Fitting a nanobody to a fish SCP domain

How can a binder cover exposed aromatic side chains while also satisfying the polar backbone beside them? That is the problem at this site on an SCP domain-containing protein from teleost fish, where strands bearing tyrosine and tryptophan meet loops and helices with a mix of greasy, polar and acidic groups. All structures and binding outcomes here are computed predictions, and none comes from an assay.

Target sequence: MAGASFEQEFLDTHNAYRRKHGTPELTLSRDLCNSAQEWADHLVAINTMQHSNTNNGENLYYTWSSAPNTLTGKEAVDNWYSEMKDYNFSKPGFTSNTSHFTQVVWKESTEVGVGLGINGETVFVVGQYNPAGNMNMEGYFINNVLPEGGGEKNTSGSDTSSQPPRSEATCTVL

Starting nanobody (VHH): EVQLVESGGGLVQAGGSLRLSCVASGITLRDNPLAWYRQPPGNERDWVATIQGDRTRYADSVKGRFTVSRDNAKNTLYLQMNSLEPEDTATYYCWDPNHMIWGQGTLVTVSS

The two are predicted to dock like this:
Amino acid sequence: MAGASFEQEFLDTHNAYRRKHGTPELTLSRDLCNSAQEWADHLVAINTMQHSNTNNGENLYYTWSSAPNTLTGKEAVDNWYSEMKDYNFSKPGFTSNTSHFTQVVWKESTEVGVGLGINGETVFVVGQYNPAGNMNMEGYFINNVLPEGGGEKNTSGSDTSSQPPRSEATCTVL
Amino acid sequence: EVQLVESGGGLVQAGGSLRLSCVASGITLRDNPLAWYRQPPGNERDWVATIQGDRTRYADSVKGRFTVSRDNAKNTLYLQMNSLEPEDTATYYCWDPNHMIWGQGTLVTVSS
Repeated sequence: MAGASFEQEFLDTHNAYRRKHGTPELTLSRDLCNSAQEWADHLVAINTMQHSNTNNGENLYYTWSSAPNTLTGKEAVDNWYSEMKDYNFSKPGFTSNTSHFTQVVWKESTEVGVGLGINGETVFVVGQYNPAGNMNMEGYFINNVLPEGGGEKNTSGSDTSSQPPRSEATCTVL
Repeated sequence: EVQLVESGGGLVQAGGSLRLSCVASGITLRDNPLAWYRQPPGNERDWVATIQGDRTRYADSVKGRFTVSRDNAKNTLYLQMNSLEPEDTATYYCWDPNHMIWGQGTLVTVSS
């Protein structure tokens, strides 16, 4: 079911939210869509929510619909983004109740893919991201999760884009 | 942080009733799908009931006896269990699939 129009809606919704946060647009990756679809099919088979074993960033959405064929690619992204209301921009970091939002707007993620699994009225949406977001190392959240209206304030022409931090930390992707 | 805390379990005679509660913090329960599961001693967790919005679904084994409901003002999910049978003995868990969070469980023991 993750047809071209669903995939495009999913991508466009991400990029509308990312523009609000001054982050570069994502591009759709066929490899990530294939990976996400494989996982969505697995979630249908086991009929529960579980993160994949991949190294990709990953957001999962479960819903139950009397008309699953009318589900848009926007719906899951809106749900994930709605967690922004609980995110404390003055204390950046990982929390489980905001991790979907932070992955949606994660500045350093460049690619996204989507899978859609439907069994009767049960719907699973799998979003996968590369590079993975939600890296819980020093500096990562402040540099990757910008507040609304954040991002480039380029009046001098200087390029201040984030460099990857010097890394020793182990991160858990959720 | 998201937490789900169940309460209301206990020992009850066959034919009796209990009401379980699942109080959520860190999320608003309104339109989120939420479920009750149970784990009989020595067995896997079994699905019991799901609520999303105004819609409910039940496992065949509890249909007509159990009712799931929600009180949005109290941010609480309920499971009303009537006509209890010894086979209903289990630890009952509240489940939020979108945050992948289980409660700690509340034990229900139904004696004959």

Numbering is sequential along each chain and follows no antibody scheme. Each round makes a substitution in the incumbent, the best design so far, and the substitution is carried forward only where stated.

Q: Binder N98, in CDR3, lies against target Y62 and hydrogen-bonds to its backbone. What does N98V do?

A: It is expected to reduce affinity greatly. The nanobody can no longer be placed reliably, possibly because valine has no side-chain amide to make that bond.

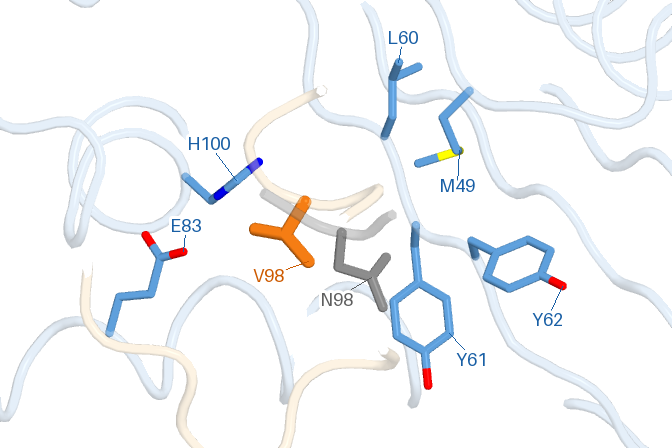
N98V is shown with the old side chain gray, the new one orange, and target residues including Y61, Y62 and H100 blue. Here and below, any dashes link polar atoms that lie close in one sampled model; a bond that most other predictions lack is treated as absent in the text.

Q: Binder H99, also in CDR3, only grazes target E83, S96 and N97. How does H99R fare?

A: Predicted affinity stays about level. Arginine remains just as loosely engaged, and a new hydrogen bond from the backbone of binder G26 to target N97 brings no evident benefit.

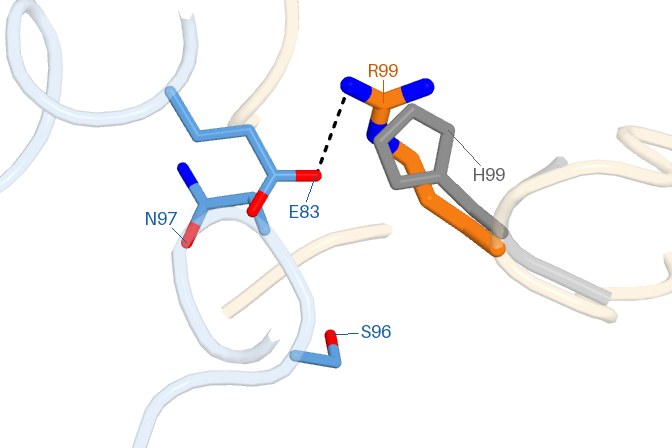
H99R appears beside target E83, S96 and N97.

Q: In CDR2, binder R55 rests against target W64. What follows from R55H?

A: Little change in affinity is expected. Histidine also meets W64, suggesting that its ring can stand in for arginine there.

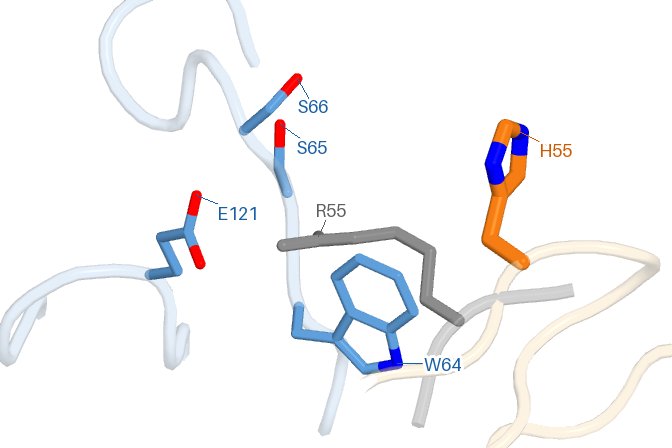
R55H is drawn with target W64, S65, S66 and E121.

Q: What about H99T, at the binder histidine that skims target E83, S96 and N97?

A: This substitution is expected to reduce affinity sharply. Threonine makes no lasting contact, although binder R55 picks up target S66. A short, branched side chain may lack reach or distort CDR3.

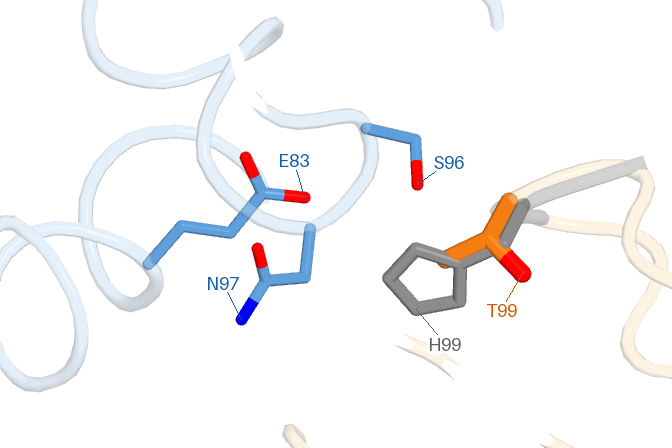
H99T is shown near target E83, S96 and N97.

Q: And if H99E replaces that same lightly touching histidine with an acid?

A: Affinity is expected to hold roughly steady. Glutamate sits near the like charge of target E83, so the contacts do not explain why it is tolerated.

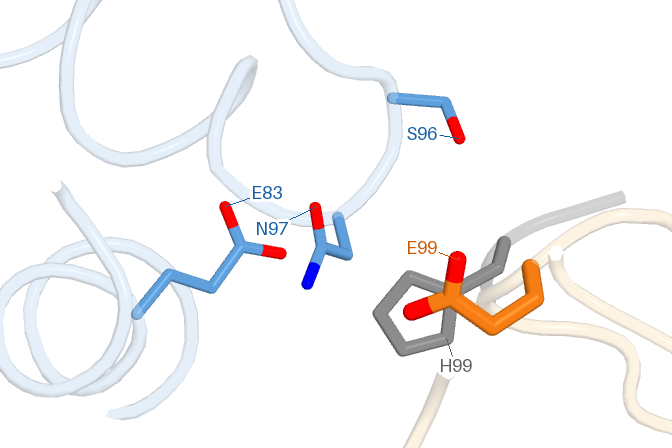
H99E appears with target E83, S96 and N97.

Q: How does N98I fare, replacing the binder asparagine bonded to the backbone of target Y62?

A: A large reduction in affinity is expected. As with valine, no dependable binding arrangement emerges, which suggests that extra hydrocarbon cannot replace the hydrogen bond.

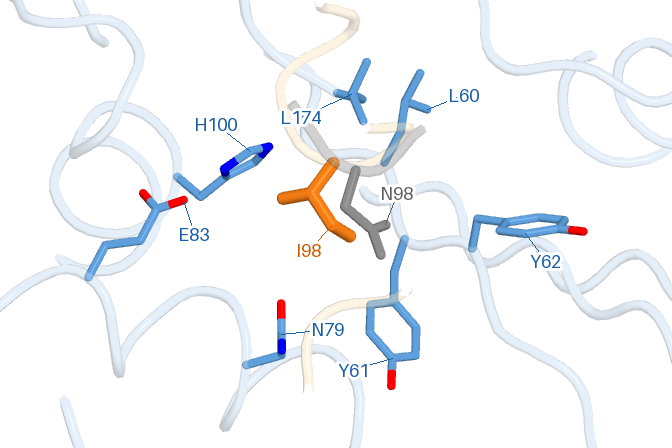
N98I is drawn among target residues including L60, Y61, Y62 and H100.

Q: Binder R57, in CDR2, leans on target W64. What is the effect of R57V?

A: It is expected to reduce affinity. Valine still touches W64, but binder T50 no longer does, so the shorter side chain may change how CDR2 sits around the tryptophan.

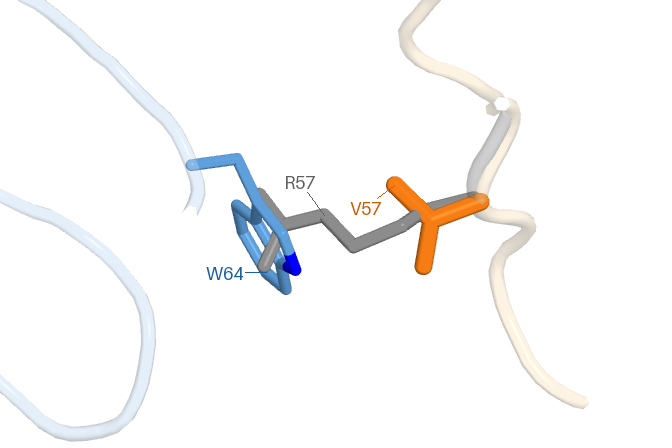
R57V is shown with target W64, the old binder overlaid on the new pose.

Q: Binder P97, in CDR3, contacts target Y62. What happens with P97F?

A: Reduced affinity is expected. Phenylalanine reaches target M49 as well as Y62, and binder Q52 settles against target T63. However, binder T50 loses its packing with target W64, as does binder N98 with target Y62. The bulky ring may push its neighbours out of place.

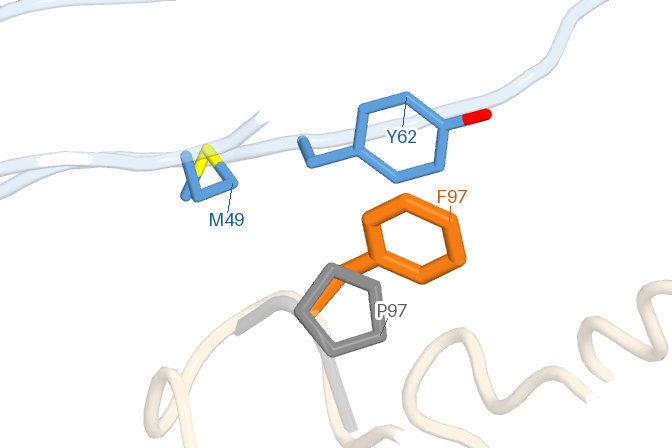
P97F appears beside target M49 and Y62.

Q: What if R57F puts a ring where the binder arginine meets target W64?

A: This is expected to reduce affinity greatly. The W64 contact persists, binder P33 gains target W64, and binder N98 gains target Y61, so the contacts leave the loss unexplained.

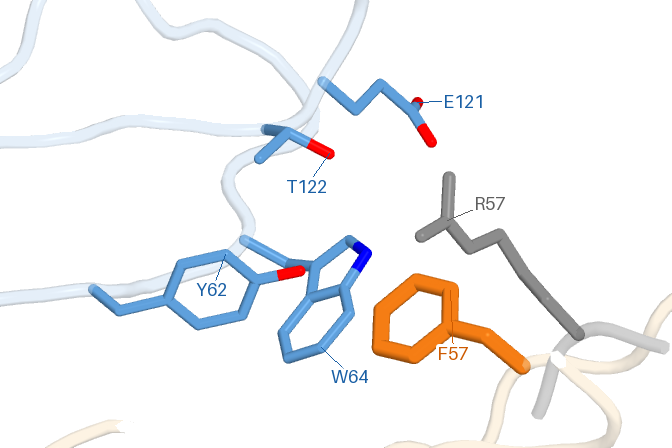
R57F is drawn with target Y62, W64, E121 and T122.

Q: Binder M100, in CDR3, lies across target M49, Q50, H51 and L60. What does M100T do?

A: Expected affinity falls steeply. Threonine merely brushes H51, probably being too short and polar to cover this patch. Gains elsewhere, including a hydrogen bond from binder R57 to target T122, do not compensate.

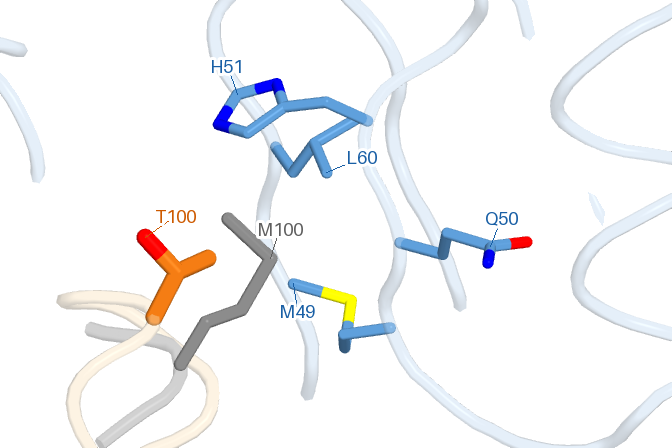
M100T is shown with target M49, Q50, H51 and L60.

Q: Binder T50, in CDR2, touches target W64. How does T50L compare?

A: It is expected to leave affinity much the same. Leucine keeps the W64 contact and seems to serve equally well, while binder T28 gains a hydrogen bond to target D86.

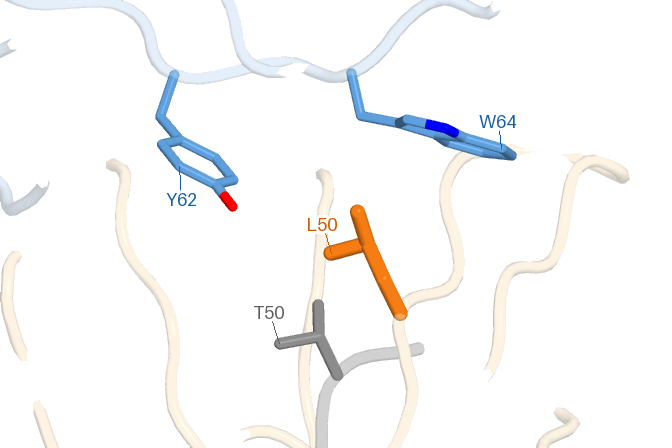
T50L appears next to target Y62 and W64.

Q: Binder N98 both touches and hydrogen-bonds to target Y62. What comes of N98Y?

A: It is expected to reduce affinity severely. Tyrosine instead contacts target N79, W80, E83 and H100, hydrogen-bonding to E83. These partners apparently cannot make up for losing Y62.

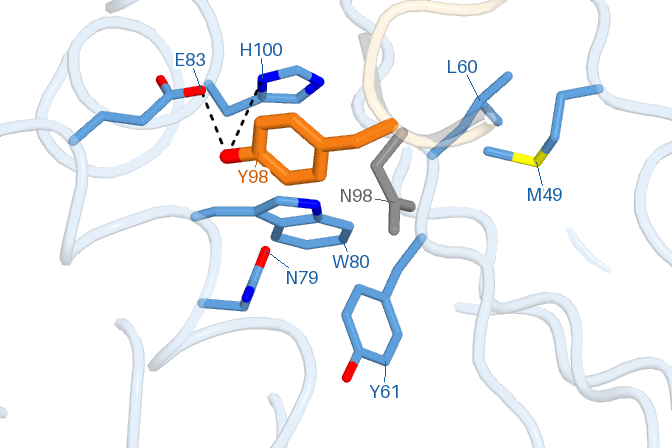
N98Y is drawn among target residues including N79, W80, E83 and H100.

Q: R55K keeps the positive charge of the binder arginine lying on target W64. What is the result?

A: It is expected to enhance affinity, and this variant becomes the incumbent. Lysine stays on W64, while in CDR1 binder T28 gains a hydrogen bond to target D86 and binder R30 gains one to the backbone of target N97. The slimmer side chain may let the nanobody seat better, though the T28 bond also appears with T50L to no advantage.

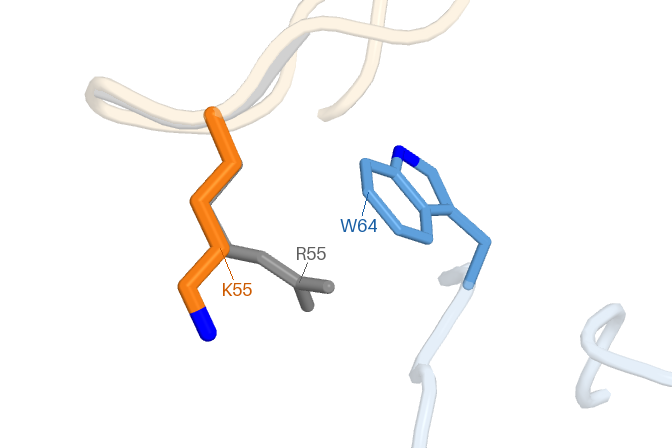
R55K is shown with target W64, the old binder superimposed on the new pose.

Q: Binder T28 now hydrogen-bonds to target D86 and N97, and its backbone also bonds to N97. What does T28S do?

A: This round is expected to reduce affinity. Serine holds no stable contact and the nanobody shifts. Binder R30 loses target E83, N97 and a salt bridge to D86, while binder V2 gains target N97 and binder H99 bonds to target E83. Threonine's methyl group may help orient CDR1.

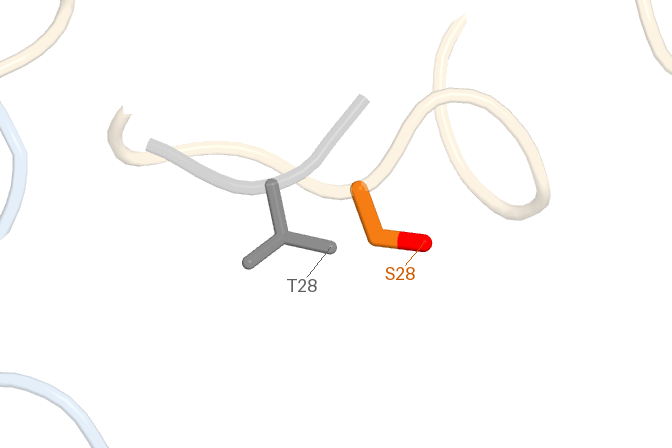
T28S is shown with the old binder overlaid on the new pose and no target residue near enough to draw.

Q: How does P97I fare, replacing the binder proline against target Y62?

A: Enhanced affinity is expected, so it joins R55K in the incumbent. Isoleucine spans target M49 and Y62, perhaps with less crowding than phenylalanine. The nanobody shifts: binder V2 and G26 engage target N97, binder Q52 nestles against target T63, and binder T28 gives up its hydrogen bonds, which thus seem dispensable in this arrangement.

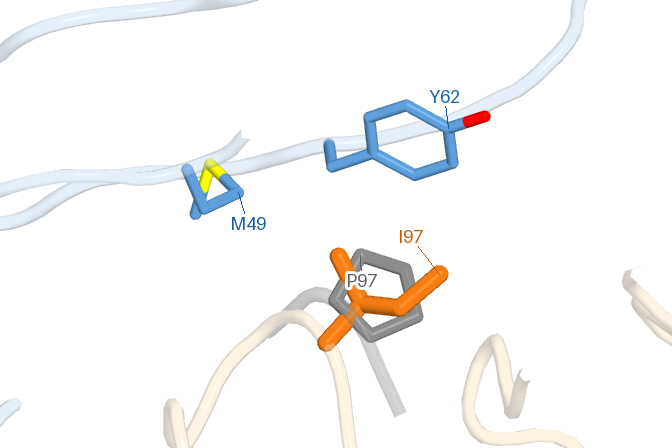
P97I appears with target M49 and Y62.

Q: What happens with M100L, at the binder methionine covering target M49, Q50, H51 and L60?

A: It is expected to enhance affinity and is kept. Leucine touches only M49 and H51, so wider coverage is not the reason. It may fit more snugly, or give up less flexibility on binding.

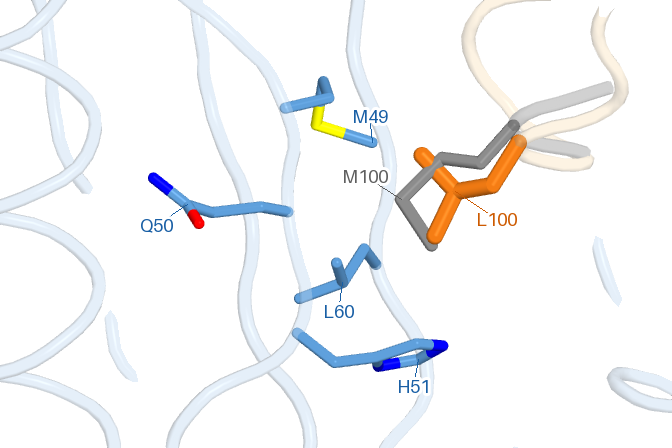
M100L is drawn with target M49, Q50, H51 and L60.

The best design overall is R55K+P97I+M100L. Its interface is modelled with confidence, and together the substitutions are expected to enhance affinity greatly over the start.

Final sequence: EVQLVESGGGLVQAGGSLRLSCVASGITLRDNPLAWYRQPPGNERDWVATIQGDKTRYADSVKGRFTVSRDNAKNTLYLQMNSLEPEDTATYYCWDINHLIWGQGTLVTVSS

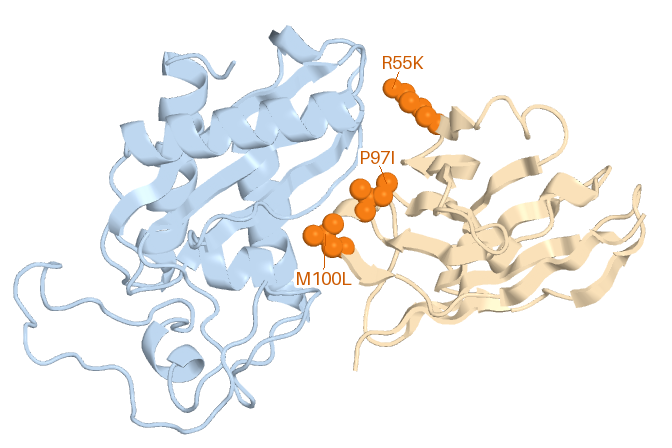
The whole final complex shows the target pale blue, the binder pale orange, and the side chains changed by R55K+P97I+M100L as orange spheres.

For this target, the predictions favor a CDR3 that pairs a polar anchor with aliphatic packing. Binder N98 bonds to the backbone of target Y62, flanked by binder I97 over target M49 and Y62 and binder L100 over target M49 and H51. CDR2 surrounds target W64, preferring lysine at binder position 55 and arginine at 57, and accepting threonine or leucine at 50. Binder Q52, never varied, hydrogen-bonds to target T63 and the W64 backbone. Binder position 28 prefers threonine to serine, and 99 tolerates histidine, arginine or glutamate. The predictions argue against valine, isoleucine or tyrosine at binder position 98, threonine at 99 or 100, valine at 57, and phenylalanine at 57 or 97.